# A nanobody against a putative restriction endonuclease domain

The target is a putative restriction endonuclease domain-containing protein from Oscillatoriales, and the sequence used here may be just one domain of it. The site spans a strand, the helices near it and several loops.

Target sequence: MSLHFARLKTIEKRQQYEQRGIREYWIVDPQARVVMLMVLVNGSYQATEFTGNQQIISRTFPELKLTAEQVLEAA

Starting nanobody: QVQLVESGGGLVQAGGSLRLSCAASGSIGIILLMGWYRQAPGKERELVAAINFNGIEVYADSVKGRFTISRDNAKNTVYLQMNSLKPEDTAVYYCNFLVLEYENGENVVQFYWGKGTPVTVSS

Backbone model:
Amino acid sequence: MSLHFARLKTIEKRQQYEQRGIREYWIVDPQARVVMLMVLVNGSYQATEFTGNQQIISRTFPELKLTAEQVLEAA
Amino acid sequence: QVQLVESGGGLVQAGGSLRLSCAASGSIGIILLMGWYRQAPGKERELVAAINFNGIEVYADSVKGRFTISRDNAKNTVYLQMNSLKPEDTAVYYCNFLVLEYENGENVVQFYWGKGTPVTVSS
């Protein structure tokens, strides 16, 4: 899958999730070693990145107790 | 299609106990967190308890010492043991799973919610 095609699928996923009213979802990128939290705010997603030993901060689960590295290792 | 199915709710007298269960049906990815929320009429939904895939448990202050969360990973099931129930515990209880899935070339974490199971605690 080309990089351009992967980016198009990512845009389609955001649009589908917005139409479904998904309040929060995460993108986990093992190659870039990043966990990106996508939170729906005023009709658009705001992204926050977490890496390494950073604790993931989720408004849905404020005391989640997971680091980005732990999630990436589960992937 | 993953569906979460709650059971174990009902009517109980104050001081009594109930055990809630929530199981995922269908094929599910890696469950990062299982949780219980509740919503009483006219109030906002609140976290009751959660357990992450490392086994770390979190409880709302109002239920600490009375409620215990547990899980059976082989069955993709979470439990909530509710002891010493009080009338203020009356609510609809919802389970929630945070799931890591591989979707169209991407690793995505999604939130799944059950339909809820009513709990009524009479005085």

Residues are numbered sequentially along each chain, without an antibody numbering scheme. All structures and outcomes here are computed predictions, and none has been measured.

At the start, the binder's CDR3 pairs backbone to backbone with target Trp26 and Val28 and reaches the helix carrying Thr10, Lys13 and Tyr17. CDR1, CDR2 and the framework cover the target's surface from Thr60 to Ala74. Every mutation is in the binder, and each mutant is compared with the current lead, initially this starting design.

## CDR1 and the tip of CDR3

L32N/E106Q: keep or toss? Toss; predicted binding is far worse. In the lead, binder Leu32 rests on target Val71, while Glu106 hydrogen-bonds to target Thr10 and lies against Lys13. The mutant cannot be placed reliably on the target. A polar asparagine may suit the greasy valine poorly, but the lost charge at 106 could also matter.

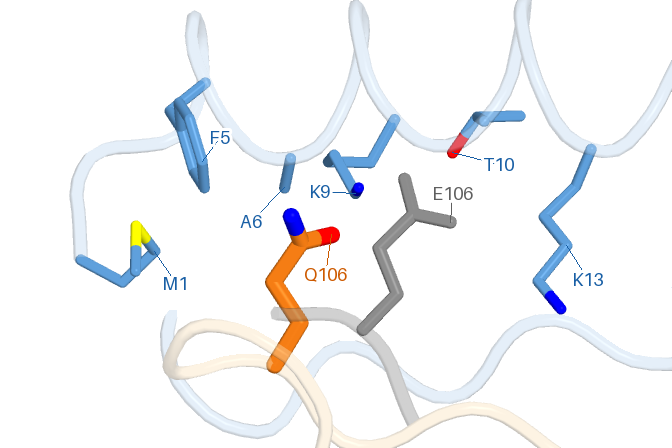
E106Q near target Thr10 and Lys13, with the old side chain gray, the new one orange and target residues blue. The close-ups each come from a single predicted structure, whose polar contacts are dashed; a bond that most other predictions lack is treated as absent in the text.

## The Trp26 strand and its surroundings

Would the binder do better or worse after N54Y/L100M/V109M? Worse, by prediction. In CDR2, Tyr54 turns a glancing contact into packing on target Leu66 and Gln70, with a hydrogen bond to the latter's backbone, but binder Phe53 loses both partners. Met100 retains leucine's contacts. Met109 reaches target Val28 yet loses the backbone pairing with Trp26, perhaps loosening the strand.

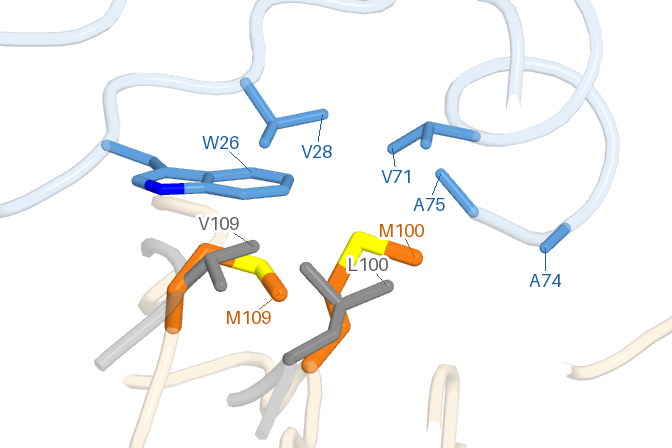
L100M and V109M beside target Trp26, Val28, Ala74 and Ala75.

Is V109F/F111V good or bad for binding? Bad, the prediction says. Phe109 also reaches target Val28 and loses the backbone bond to Trp26. Further along CDR3, Phe111 covers target Glu24, Trp26, Thr60 and Phe61 in the lead, whereas the smaller valine touches only Phe61. Either loss could be responsible.

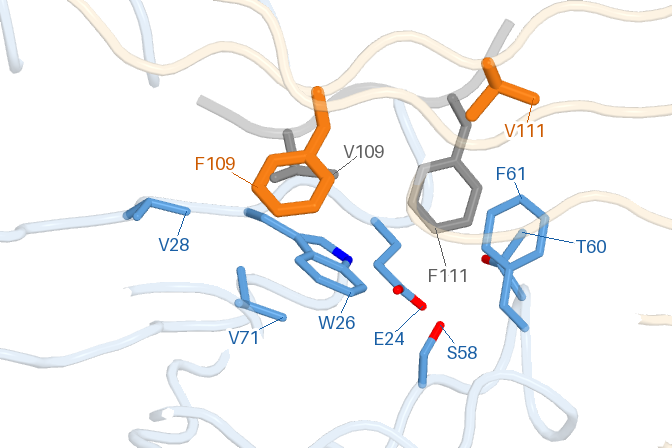
V109F and F111V among target Glu24, Trp26, Val28, Thr60 and Phe61.

Does I30V/L32S, in CDR1, tend to improve or spoil binding? It is predicted to spoil it badly, and no dependable pose emerges. Binder Ile30 only grazes target Ala74, so suspicion falls on Ser32, which again puts a polar group in place of the leucine on target Val71.

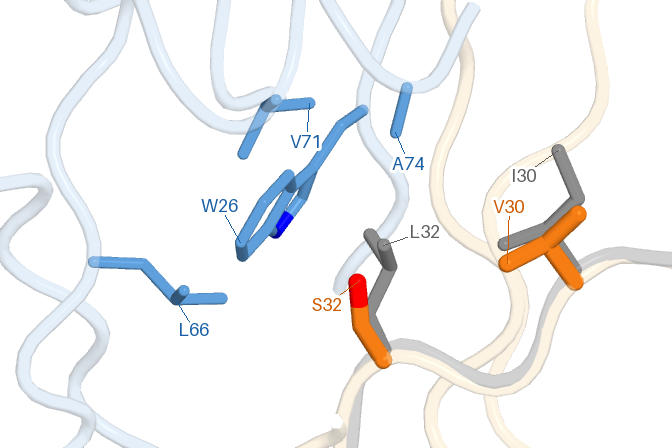
I30V and L32S overlaid on the lead's pose, near target Val71 and Ala74.

We need a binder at least as good as the current lead; does N52I/V109W/Q110R clear that bar? No, it is predicted to fall far short, with no trustworthy placement. Isoleucine cannot make binder Asn52's side-chain hydrogen bonds to the backbone of target Leu64 and Lys65. Tryptophan may crowd target Trp26, and arginine brings a charge where Gln110 bonds to target Tyr17. These effects cannot be separated.

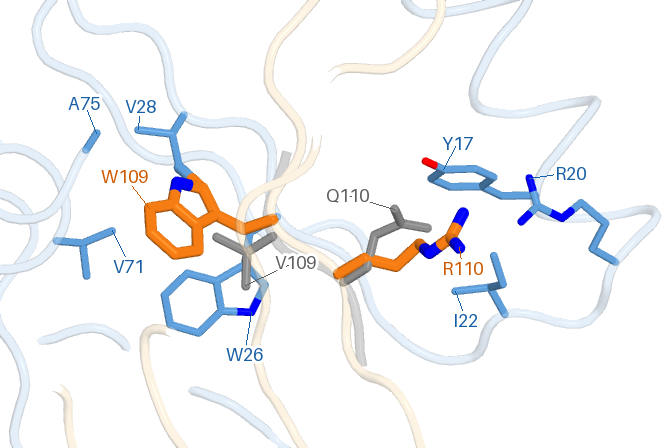
V109W and Q110R near target Tyr17, Trp26 and Val28.

## Between the Lys13 helix and the strand

Does N104D/V108I reduce affinity? No, predicted affinity increases, and this mutant becomes the current lead. Binder Asn104 barely reaches target Lys9, while the negatively charged aspartate forms a salt bridge with target Lys13. Ile108 keeps valine's contact with Lys13, and its extra carbon extends to target Tyr25 and Ile27. Both charge pairing and fuller packing plausibly help.

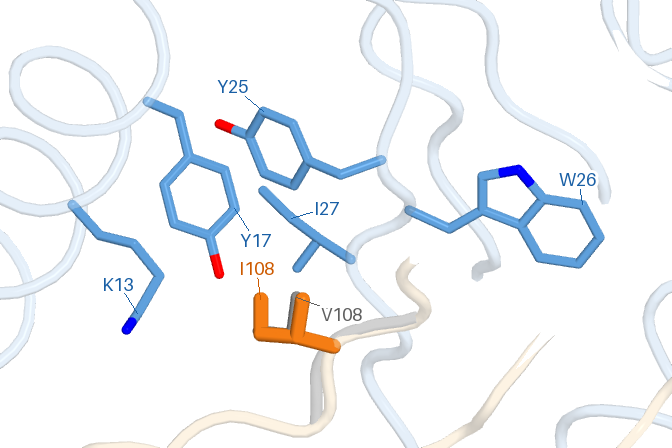
V108I beside target Lys13, Tyr25 and Ile27.

Should we keep or toss N52D/N107Y/Q110W? Keep; predicted binding improves, giving a new lead. Tyr107 preserves the backbone pairing with target Val28 and adds packing on Pro30 and Ala75. Trp110 trades a hydrogen bond to target Tyr17 for packing on Tyr17, Ile22 and Tyr25. Asp52 stays on target Leu66 but loses asparagine's hydrogen bonds, and binder Glu103 loses its salt bridge to Lys13. The added aromatic packing seems to outweigh these losses.

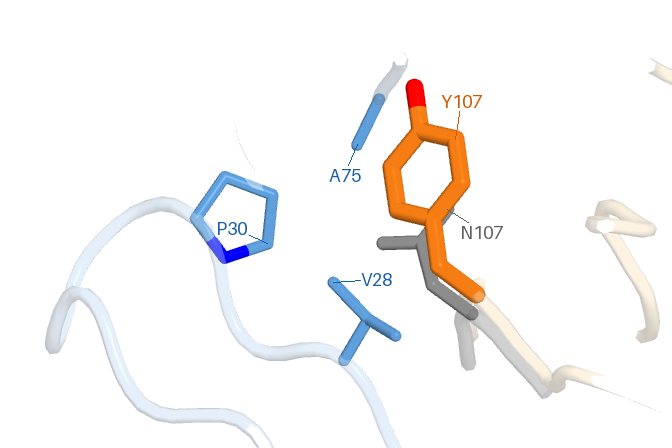
N107Y beside target Val28, Pro30 and Ala75.

## The Phe61 patch and the neighbouring strand

Will binding be better or worse with V109K/F111H? Much worse, it is predicted. Lys109 bonds to the backbone of target Glu24 and packs on Tyr25 and Trp26, but the backbone pairing with Trp26 is gone. His111 leaves target Glu24, Trp26 and Thr60 for Phe61, which loses binder Leu33, Tyr37 and Leu47. Two more polar side chains appear to unsettle this largely hydrophobic region.

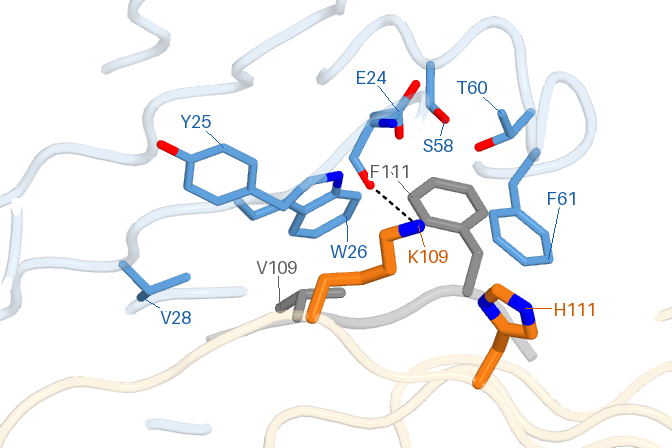
V109K and F111H near target Glu24, Tyr25, Trp26 and Phe61.

Good or bad for binding: L33I/F53L? Neither, as modelled, so the lead stays. Position 33 shifts from target Phe61 to Leu64 and Leu66. Leu53 only brushes target Ala74, where phenylalanine also covers Leu66 and Gln70. Binder Trp113 picks up Phe61, so redistributed hydrophobic contacts may roughly balance.

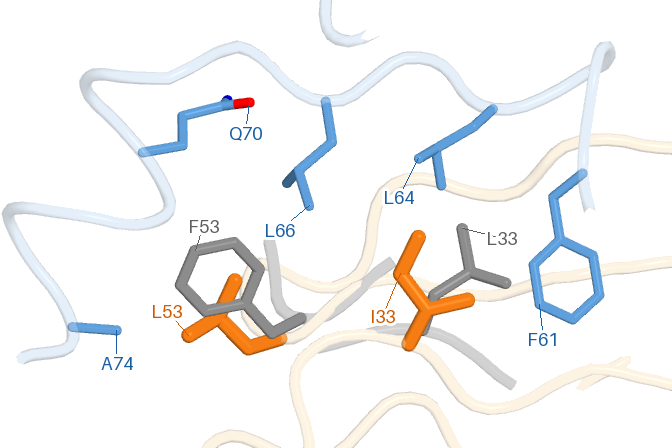
L33I and F53L near target Phe61, Leu64, Leu66, Gln70 and Ala74.

Does I30R/N54S/V109T help binding or harm it? It is expected to harm it. Arg30 gains a hydrogen bond to the backbone of target Ala74, and Ser54, like asparagine, scarcely meets target Gln70. Thr109 keeps the pairing with target Trp26 and adds another hydrogen bond. The contacts do not explain the decline, though tucking a hydroxyl where valine has a methyl may carry a cost.

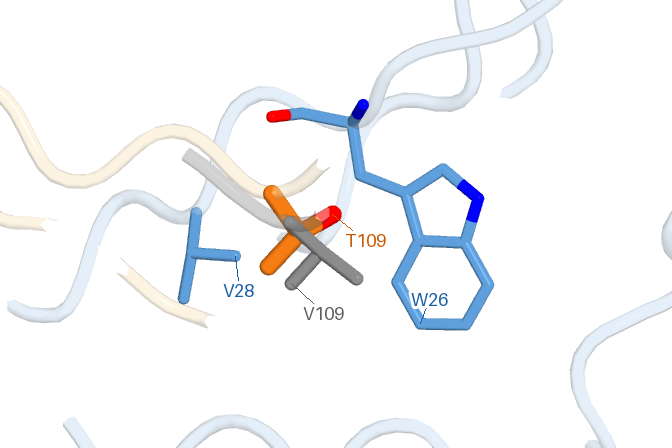
V109T beside target Trp26 and Val28.

Does N54Y/V109F at least match the current lead? No, its predicted binding falls short. Tyr54 packs on target Leu66 and Gln70 and bonds to the backbone of Gln70 and Ala74. Phe109 retains the Trp26 pairing this time and reaches target Val28 and Val71. However, binder Phe53 loses Leu66, and Leu100 loses Val28 and Ala74. The new rings may simply displace their neighbours.

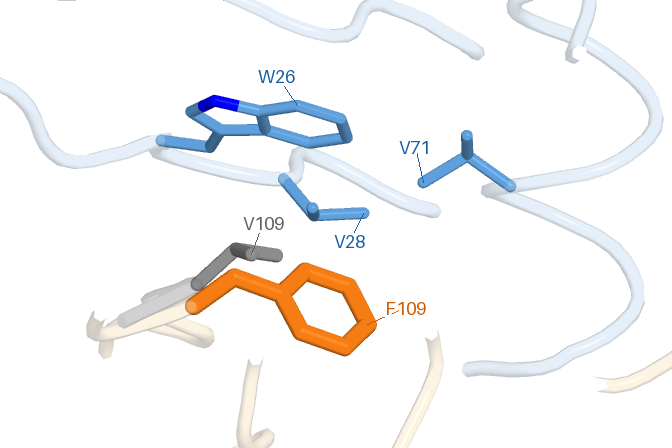
V109F among target Trp26, Val28 and Val71.

Is affinity reduced by L98V/E103R/F111Y? No, predicted affinity seems steady, and the lead is unchanged. Position 98 moves from target Trp26 to Phe61. Tyr111 retains phenylalanine's packing and adds hydrogen bonds to target Glu24 and Trp26, without a net gain. Position 103 hardly touches target Lys13 before or after, which may be why reversing its charge is tolerated.

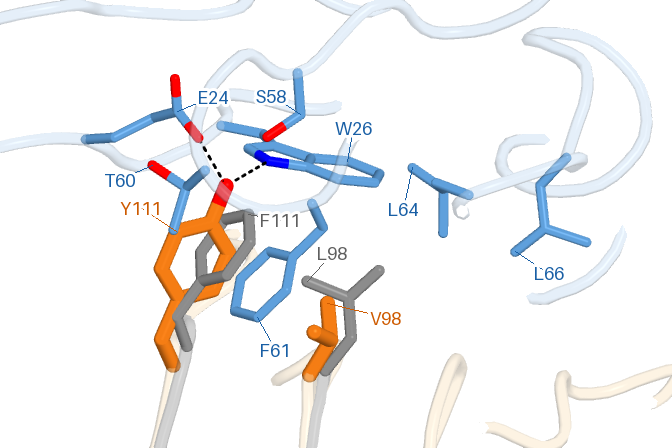
L98V and F111Y near target Glu24, Trp26, Thr60 and Phe61.

Keep or toss Y107W/F111S? Either would do; predicted binding is about the same, so the lead stands. Trp107 reproduces tyrosine's contacts with target Val28, Pro30 and Ala75. Ser111 gives up target Glu24, Trp26 and Thr60 and touches only Phe61. The ring at 111 thus looks dispensable, which points toward position 109 in the earlier mutants that change both.

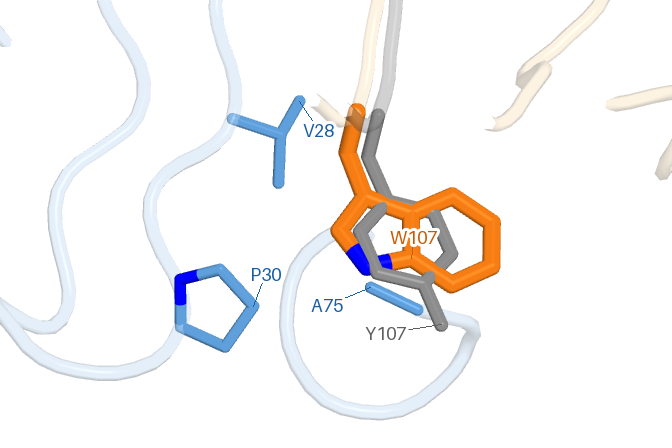
Y107W beside target Val28, Pro30 and Ala75.

Would L33Y/F111L bind better or worse? Neither; it is modelled as similar and is not carried forward. Tyr33 keeps target Phe61, adds Leu64 and hydrogen-bonds to Glu63. Leu111 holds target Glu24 and Thr60 and swaps Trp26 for Phe61. Both positions seem to accept varied side chains.

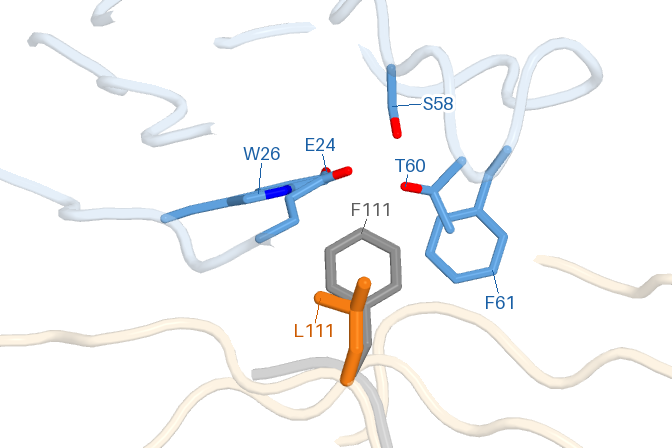
F111L near target Glu24, Trp26, Thr60 and Phe61.

Is L32P/L98I/I108V good or bad? Very bad, by prediction. Position 32 leaves target Val71 for Ala74, and proline may also distort CDR1. Position 98 leaves target Trp26 for Phe61 and Leu64. Val108 surrenders isoleucine's packing on target Tyr25 and Ile27. All three could contribute, although losing leucine at 32 once more accompanies a steep drop.

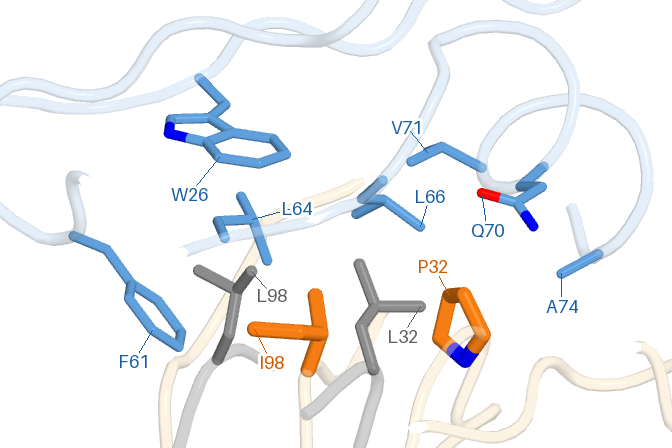
L32P and L98I near target Trp26, Phe61, Val71 and Ala74.

## The helix from Lys9 to Tyr17

Does E106L/W110L tend to improve or spoil binding? It is predicted to improve it, and the mutant takes the lead. Leu106 exchanges glutamate's hydrogen bond to target Thr10 for packing on Lys9, whose long carbon chain can suit a leucine. Leu110 keeps only target Tyr17. Meanwhile binder Glu103 regains its salt bridge to Lys13, and Asp104 gains a backbone hydrogen bond to Lys9. The CDR3 tip may be settling better against the helix.

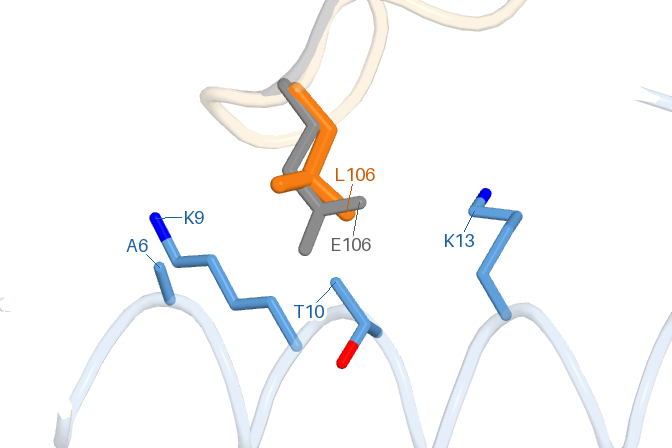
E106L near target Ala6, Lys9, Thr10 and Lys13.

## What the target wants from a binder

This last mutant is the best overall. It carries N52D/N104D/E106L/N107Y/V108I/Q110L, has a confidently modelled interface and is predicted to bind far better than the starting design.

Final nanobody: QVQLVESGGGLVQAGGSLRLSCAASGSIGIILLMGWYRQAPGKERELVAAIDFNGIEVYADSVKGRFTISRDNAKNTVYLQMNSLKPEDTAVYYCNFLVLEYEDGLYIVLFYWGKGTPVTVSS

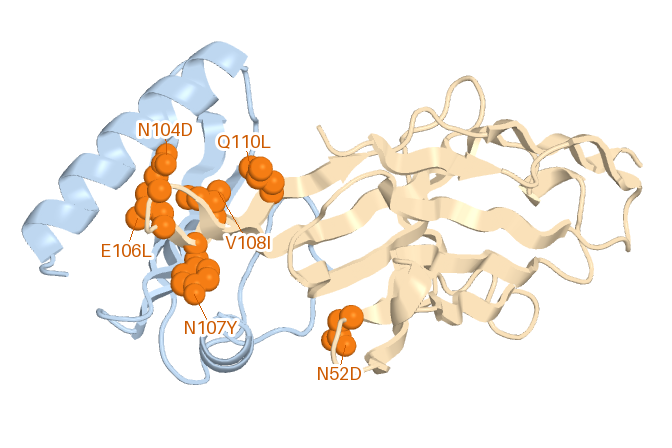
The final complex, with the target pale blue, the binder pale orange and side chains that differ from the start shown as orange spheres.

Because mutations always come in groups, each position's role is an inference. The predictions favor a CDR3 that pairs with target Val28 and Trp26 through binder positions 107 and 109, with an aromatic ring at 107 and a compact valine at 109. Along the target's helix, they favor acidic residues at 103 and 104 facing Lys13, leucine at 106 against Lys9, isoleucine at 108 and a hydrophobic side chain at 110 against Tyr17.

Binder Leu98 and Leu100 supply further packing on the strand, while Leu33, Tyr37 and Phe53 cover the target's Phe61 and Leu66 region. Positions 33, 53, 98, 103 and 111 tolerate some change, and extra hydrogen bonds alone promise little.

The predictions argue against polar residues or proline in place of binder Leu32, and against larger, polar or charged replacements for Val109. Every mutant altering either position fares worse.